# A nanobody against a lytic transglycosylase domain

A phenylalanine on a helix lay at the heart of the binding site, with several arginines around it. The target was a lytic transglycosylase domain-containing protein from Pseudomonadota, and the binder was a nanobody. All structures and outcomes came from computer prediction, and none from an assay.

Target sequence: MDSVRTALGSAIANQAPPVPEFRNTESKLAYLRWLGAMSERLKKKMPELQIRQEFLQAVWYESKRAGLDVTLVMGLIQVESNFRKFAVSSVGARGYMQVMPFWTRVIGDGDPGKLFHMQTNLRFGCVILRHYLDRERGDNFLGLGRYNGSRGRAPYPEAVFAAQRGWRPDDRAVG

Starting nanobody: DVQLVESGGGLVQPGGSLRLSCAASESSIAPYIMAWYRQGPGEQRELVAVITEDGATDYADSVKGRFTISRDNAKNMVYLLMSNLRPEDTAVYYCNRLYGGPWGQGTQVTVSS

Numbering ran sequentially along each chain, without an antibody numbering scheme. Each round made substitutions in the parent sequence, the best design up to that point, and was judged against it.

## The phenylalanine and the surrounding arginines

Round 1 made I33R in CDR1, where the binder's Ile33 had packed on the target's Phe102. The predicted interaction suffered greatly. No reliable pose emerged, possibly because a long, charged side chain was ill suited to covering an aromatic ring.

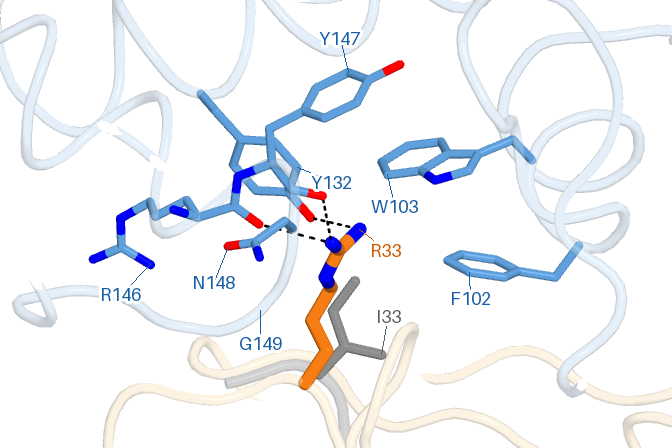
I33R near the target's Phe102, Trp103 and Tyr132, with the old side chain gray, the new one orange and target residues blue. Each close-up shows one of several predicted models, with close polar atoms joined by dashes; only those that persist from model to model count as bonds in the text.

In round 2, D54K replaced a CDR2 aspartate that had formed a salt bridge with the target's Arg135. The predicted effect on binding was severely detrimental. The complex could not be modelled with confidence, but lysine presumably turned an attraction into a repulsion.

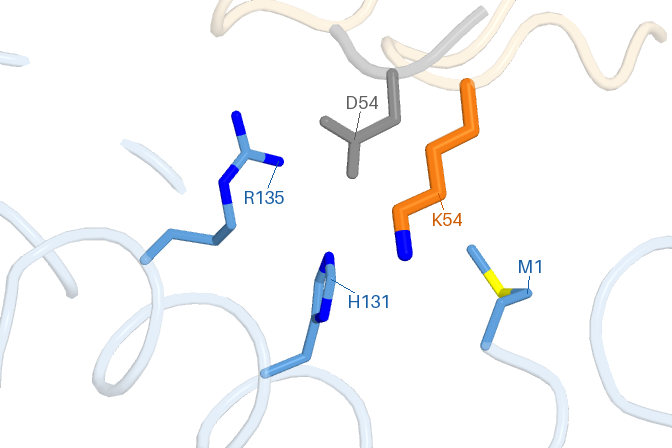
D54K beside the target's Met1, His131 and Arg135.

Round 3 tested P31I+D58G. The binder's Pro31 had rested on the target's Arg151, while its Asp58 had packed on Phe102 and Arg105 and paired with that arginine's charge. This variant was expected to bind far worse than the parent sequence. Its placement was uncertain, and although glycine could not have kept the salt bridge, neither substitution could be blamed alone.

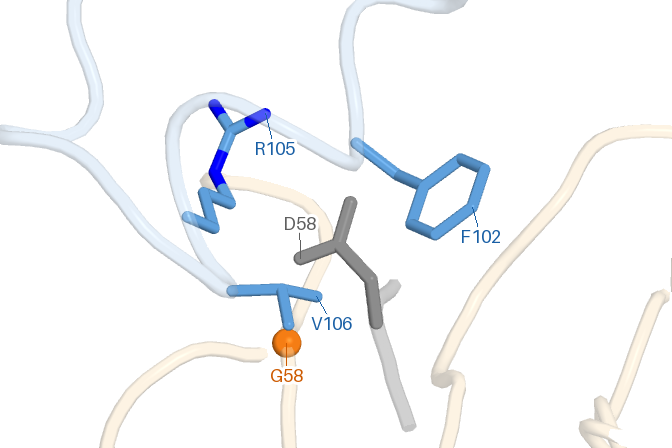
D58G with the target's Phe102, Arg105 and Val106.

Round 4 made D54H, again at the binder's partner for the target's Arg135. With histidine in place, predicted binding fell sharply. No dependable pose was found. Histidine is mostly neutral, so losing the negative charge may have been damaging even without repulsion.

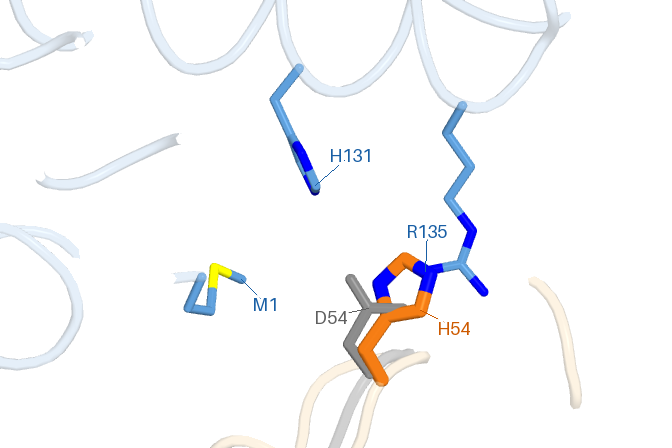
D54H, overlaid on the parent's pose, near the target's His131 and Arg135.

Round 5 introduced I33D at the binder isoleucine lying against the target's Phe102. The mutant showed diminished binding in the prediction, and its position on the target was unresolved. Since both charges had now fared poorly here, the site probably called for a nonpolar side chain.

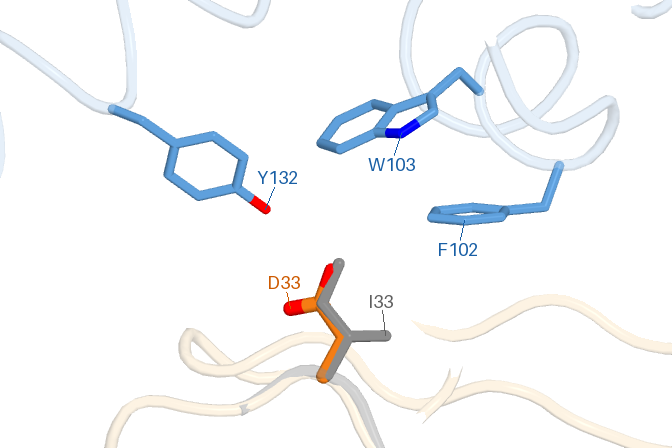
I33D, overlaid on the parent's pose, near the target's Phe102, Trp103 and Tyr132.

## CDR contacts across the site

Round 6 combined V50P+Y99F. The binder's Val50 had touched the target's Phe102, and Tyr99 in CDR3 had packed on Met100, Asn148 and Gly149. In this variant, the modelled interaction was weakened. Pro50 still met Phe102, while Phe99 kept Met100 and Asn148 but exchanged Gly149 for Val91. Proline may have strained the strand, or the tyrosine hydroxyl may have been missed; the two effects were inseparable.

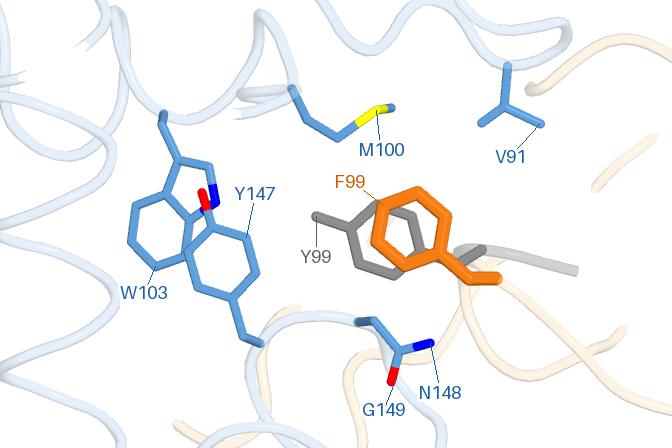
Y99F among the target's Val91, Met100, Asn148 and Gly149.

Round 7 made A56I in CDR2, where alanine had only grazed the target's Met1 and Val106. The predicted interaction benefited. The binder's Ile56 packed on the target's Arg5 and Val106, suggesting that the larger hydrophobic group filled space alanine had left empty. A56I joined the parent sequence.

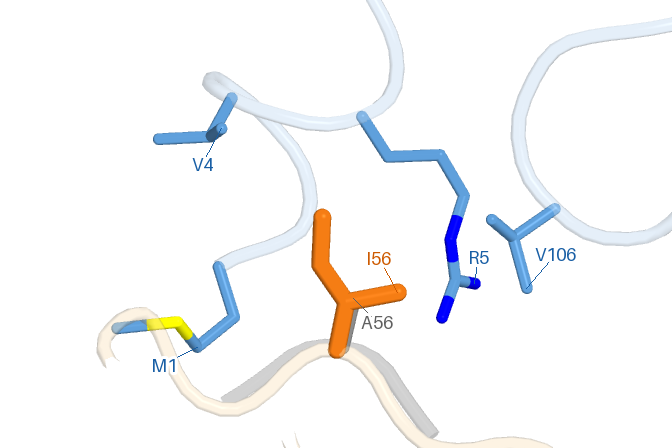
A56I with the target's Met1, Val4, Arg5 and Val106.

In round 8, P31A removed the CDR1 proline that lay on the target's Arg151. The computed effect on binding was neutral. The binder's Ala31 still touched Arg151, and its backbone formed a hydrogen bond with the target's Arg146, so the proline ring appeared dispensable. The parent sequence was retained.

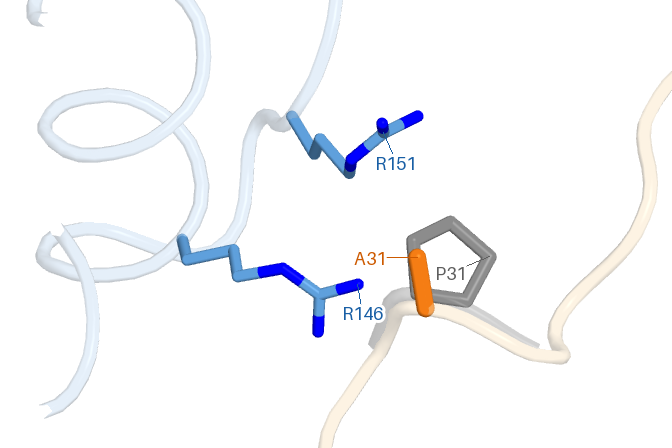
P31A beside the target's Arg146 and Arg151.

Round 9 tested Y99K, replacing the CDR3 tyrosine that sat against the target's Met100 and Asn148. The binder bearing it was predicted to hold the target far better than the parent sequence. Lys99 preserved that packing and added a salt bridge to the target's Glu80 and a hydrogen bond to the Gln98 backbone. Its hydrocarbon stem apparently stood in for the ring while its amine reached new polar partners. Elsewhere, the binder's Ile33 gained contact with the target's Trp103, and its Glu53 stopped packing on Tyr132. Y99K was carried forward.

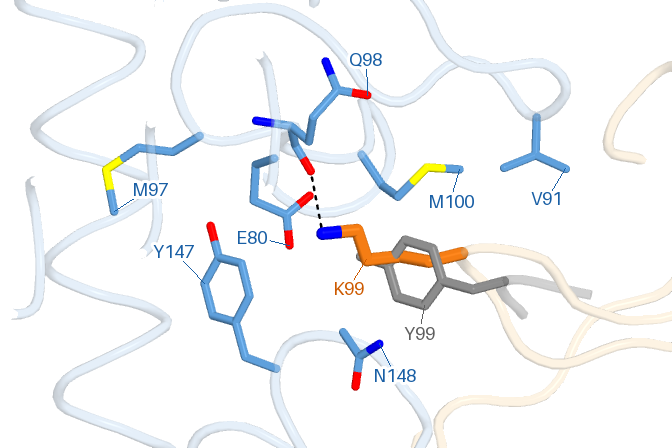
Y99K with the target's Glu80, Gln98, Met100 and Asn148.

## The aromatic patch and its border

Round 10 made I33L, in a parent whose Ile33 packed on the target's Trp103. With leucine in place, predicted binding dropped steeply. Leu33 lay on the target's Phe102 and Tyr132 instead. The binder's Glu53 lost its hydrogen bond to Tyr132, and its Thr52 lost contact with Phe102. Leucine branches farther from the backbone than isoleucine, and that shape probably disturbed its neighbors.

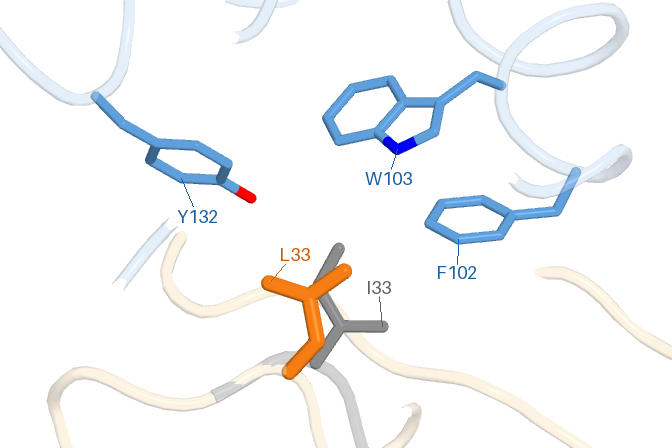
I33L against the target's Phe102, Trp103 and Tyr132.

Round 11 paired S28N+D58G. The binder's Ser28 had made no lasting contact, whereas Asp58 had touched the target's Phe102 and formed the salt bridge with Arg105. The mutant's computed binding was greatly diminished. Neither new residue engaged the target consistently, and a new backbone hydrogen bond from the binder's Tyr59 to Arg105 evidently did not compensate. Loss of the aspartate was the likelier cause, though D58G was not tested alone.

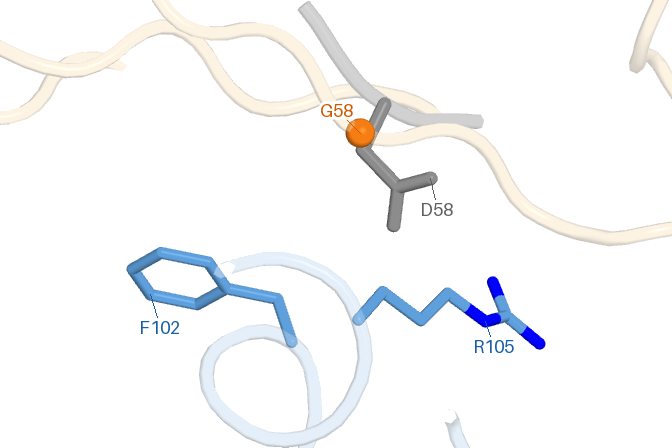
D58G beside the target's Phe102 and Arg105.

In round 12, E53W replaced the CDR2 glutamate that was hydrogen-bonded to the target's Tyr132. In this variant, the predicted interaction was drastically weakened, and no credible pose remained. Tryptophan could not accept that hydrogen bond and may have been too bulky.

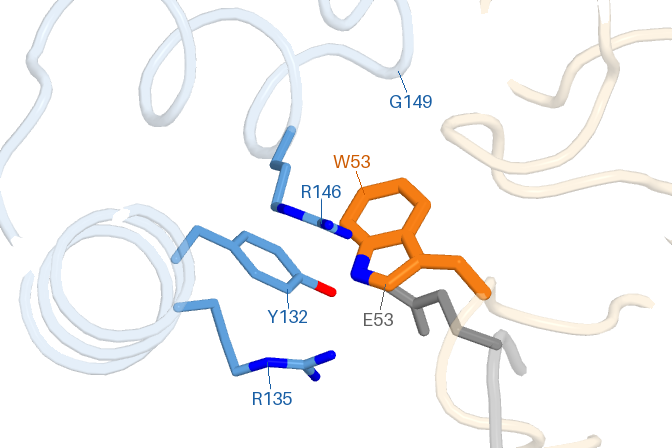
E53W near the target's Tyr132, Arg135 and Arg146.

Round 13 introduced V50W+D58Y at binder positions that both touched the target's Phe102, with Asp58 also bridging to Arg105. The modelled interaction suffered heavily. The binder could not be placed reliably, so crowding by the rings and loss of the salt bridge both remained possible explanations.

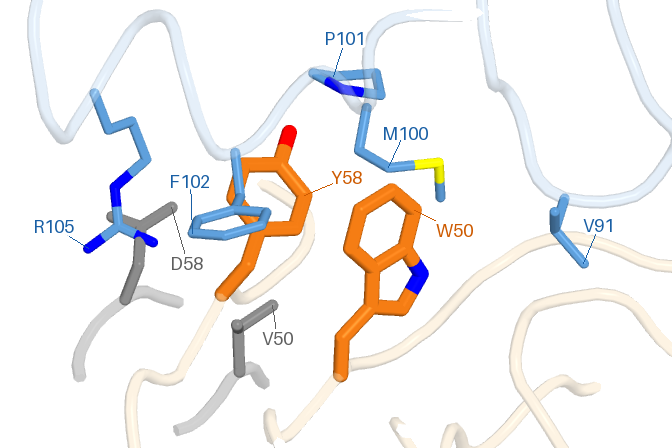
V50W+D58Y around the target's Met100, Phe102 and Arg105.

## Contacts from Arg146 to Arg151

Round 14 made P31N. The binder's Pro31 had packed on the target's Arg151 and formed a backbone hydrogen bond with Arg146. The predicted effect was neutral. Asn31 kept these contacts and added packing and a side-chain hydrogen bond with Arg146. However, the binder's Ile33 left the target's Trp103, and its Arg97 lost a hydrogen bond to Gly149. Gains and losses may have cancelled, and the substitution was not kept.

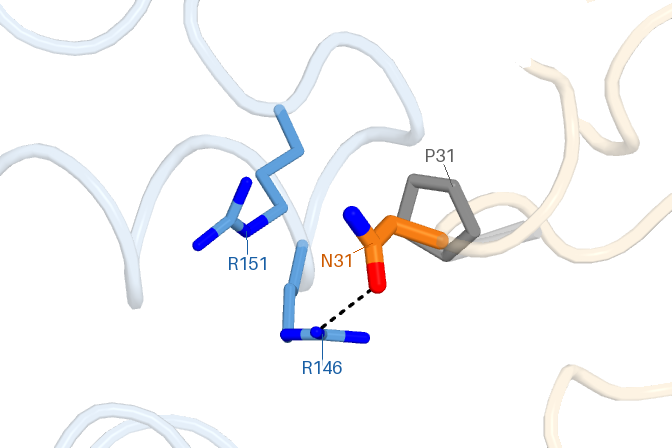
P31N beside the target's Arg146 and Arg151.

Round 15 tested R97I in CDR3, where arginine had donated a hydrogen bond to the backbone of the target's Gly149. This binder was expected to attach less well than the parent sequence. Ile97 merely packed on Gly149, suggesting that nonpolar contact was a poor replacement for the hydrogen bond.

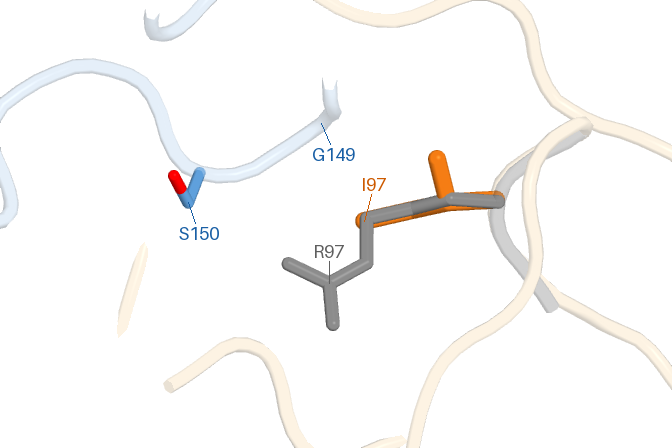
R97I near the target's Gly149 and Ser150.

## Phe102 and Arg135

Round 16 combined I33V+L98S. The binder's Ile33 had packed on the target's Trp103, and its Leu98 on Met100 and Phe102. With both substitutions in place, predicted binding rose. Val33 and Ser98 each touched Phe102. The binder's Pro31 gained packing on the target's Arg146 and its Glu53 on Tyr132, while its Thr52 left Phe102. Smaller side chains may have let the loops settle closer, but neither substitution could be credited separately. Both entered the parent sequence.

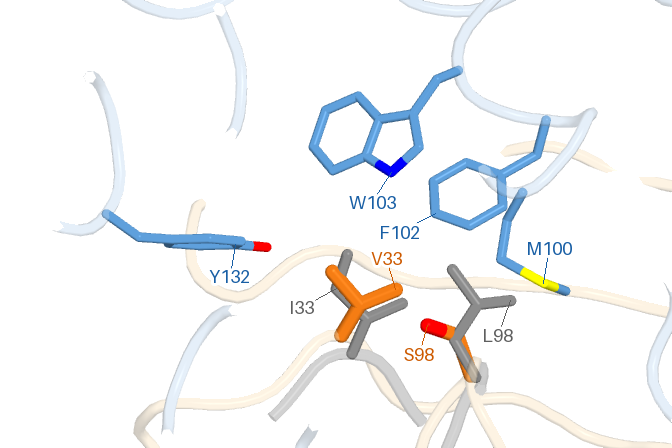
I33V+L98S with the target's Met100, Phe102, Trp103 and Tyr132.

Round 17 made D54R, where the binder's aspartate had packed on the target's Val4 and paired with Arg135. The mutant showed sharply diminished binding in the model. Arg54 still touched Val4 but brought a positive charge close to Arg135. The binder's Glu53 switched its hydrogen bond from the target's Tyr132 to His131, and its Asp58 lost contact with Phe102. As with lysine and histidine, the missing salt bridge was the probable cause, here compounded by repulsion.

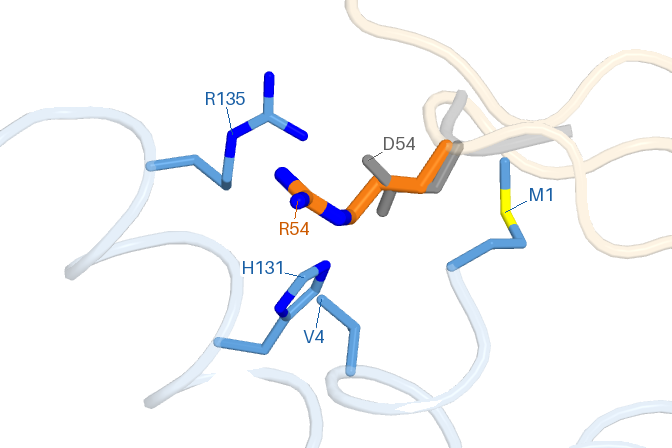
D54R near the target's Val4, His131 and Arg135.

## What the target favored

The best design overall came from round 16 and carried I33V+A56I+L98S+Y99K. It was predicted to bind far better than the starting nanobody, with a confidently modelled interface.

Final nanobody: DVQLVESGGGLVQPGGSLRLSCAASESSIAPYVMAWYRQGPGEQRELVAVITEDGITDYADSVKGRFTISRDNAKNMVYLLMSNLRPEDTAVYYCNRSKGGPWGQGTQVTVSS

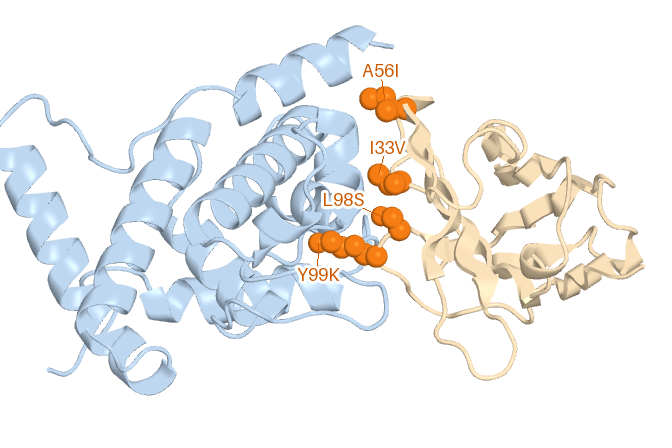
The final complex, with the target pale blue, the binder pale orange and side chains that differ from the start as orange spheres.

The predictions favored compact side chains around the target's Phe102, supplied by the binder's Val33, Val50 and Ser98. Position 33 appeared to need a nonpolar, β-branched residue, and a larger hydrophobic residue at 56 suited the target's Arg5 and Val106.

Around this core, they favored acidic binder residues: Asp54 facing Arg135, Glu53 bonding to Tyr132 and, less certainly, Asp58 facing Arg105. In CDR3 they favored long hydrogen-bond donors, with Arg97 reaching the target's Gly149 backbone and Lys99 the Gln98 backbone. The salt bridge from Lys99 to Glu80 did not persist in the final model. Binder position 31 accepted proline, alanine or asparagine.

The changes to avoid, according to the predictions, were a charge or leucine at binder position 33, tryptophan at 53, loss of the acid at 54 and isoleucine at 97. Every variant that altered position 50 or 58 also fared worse, although always in company with another substitution.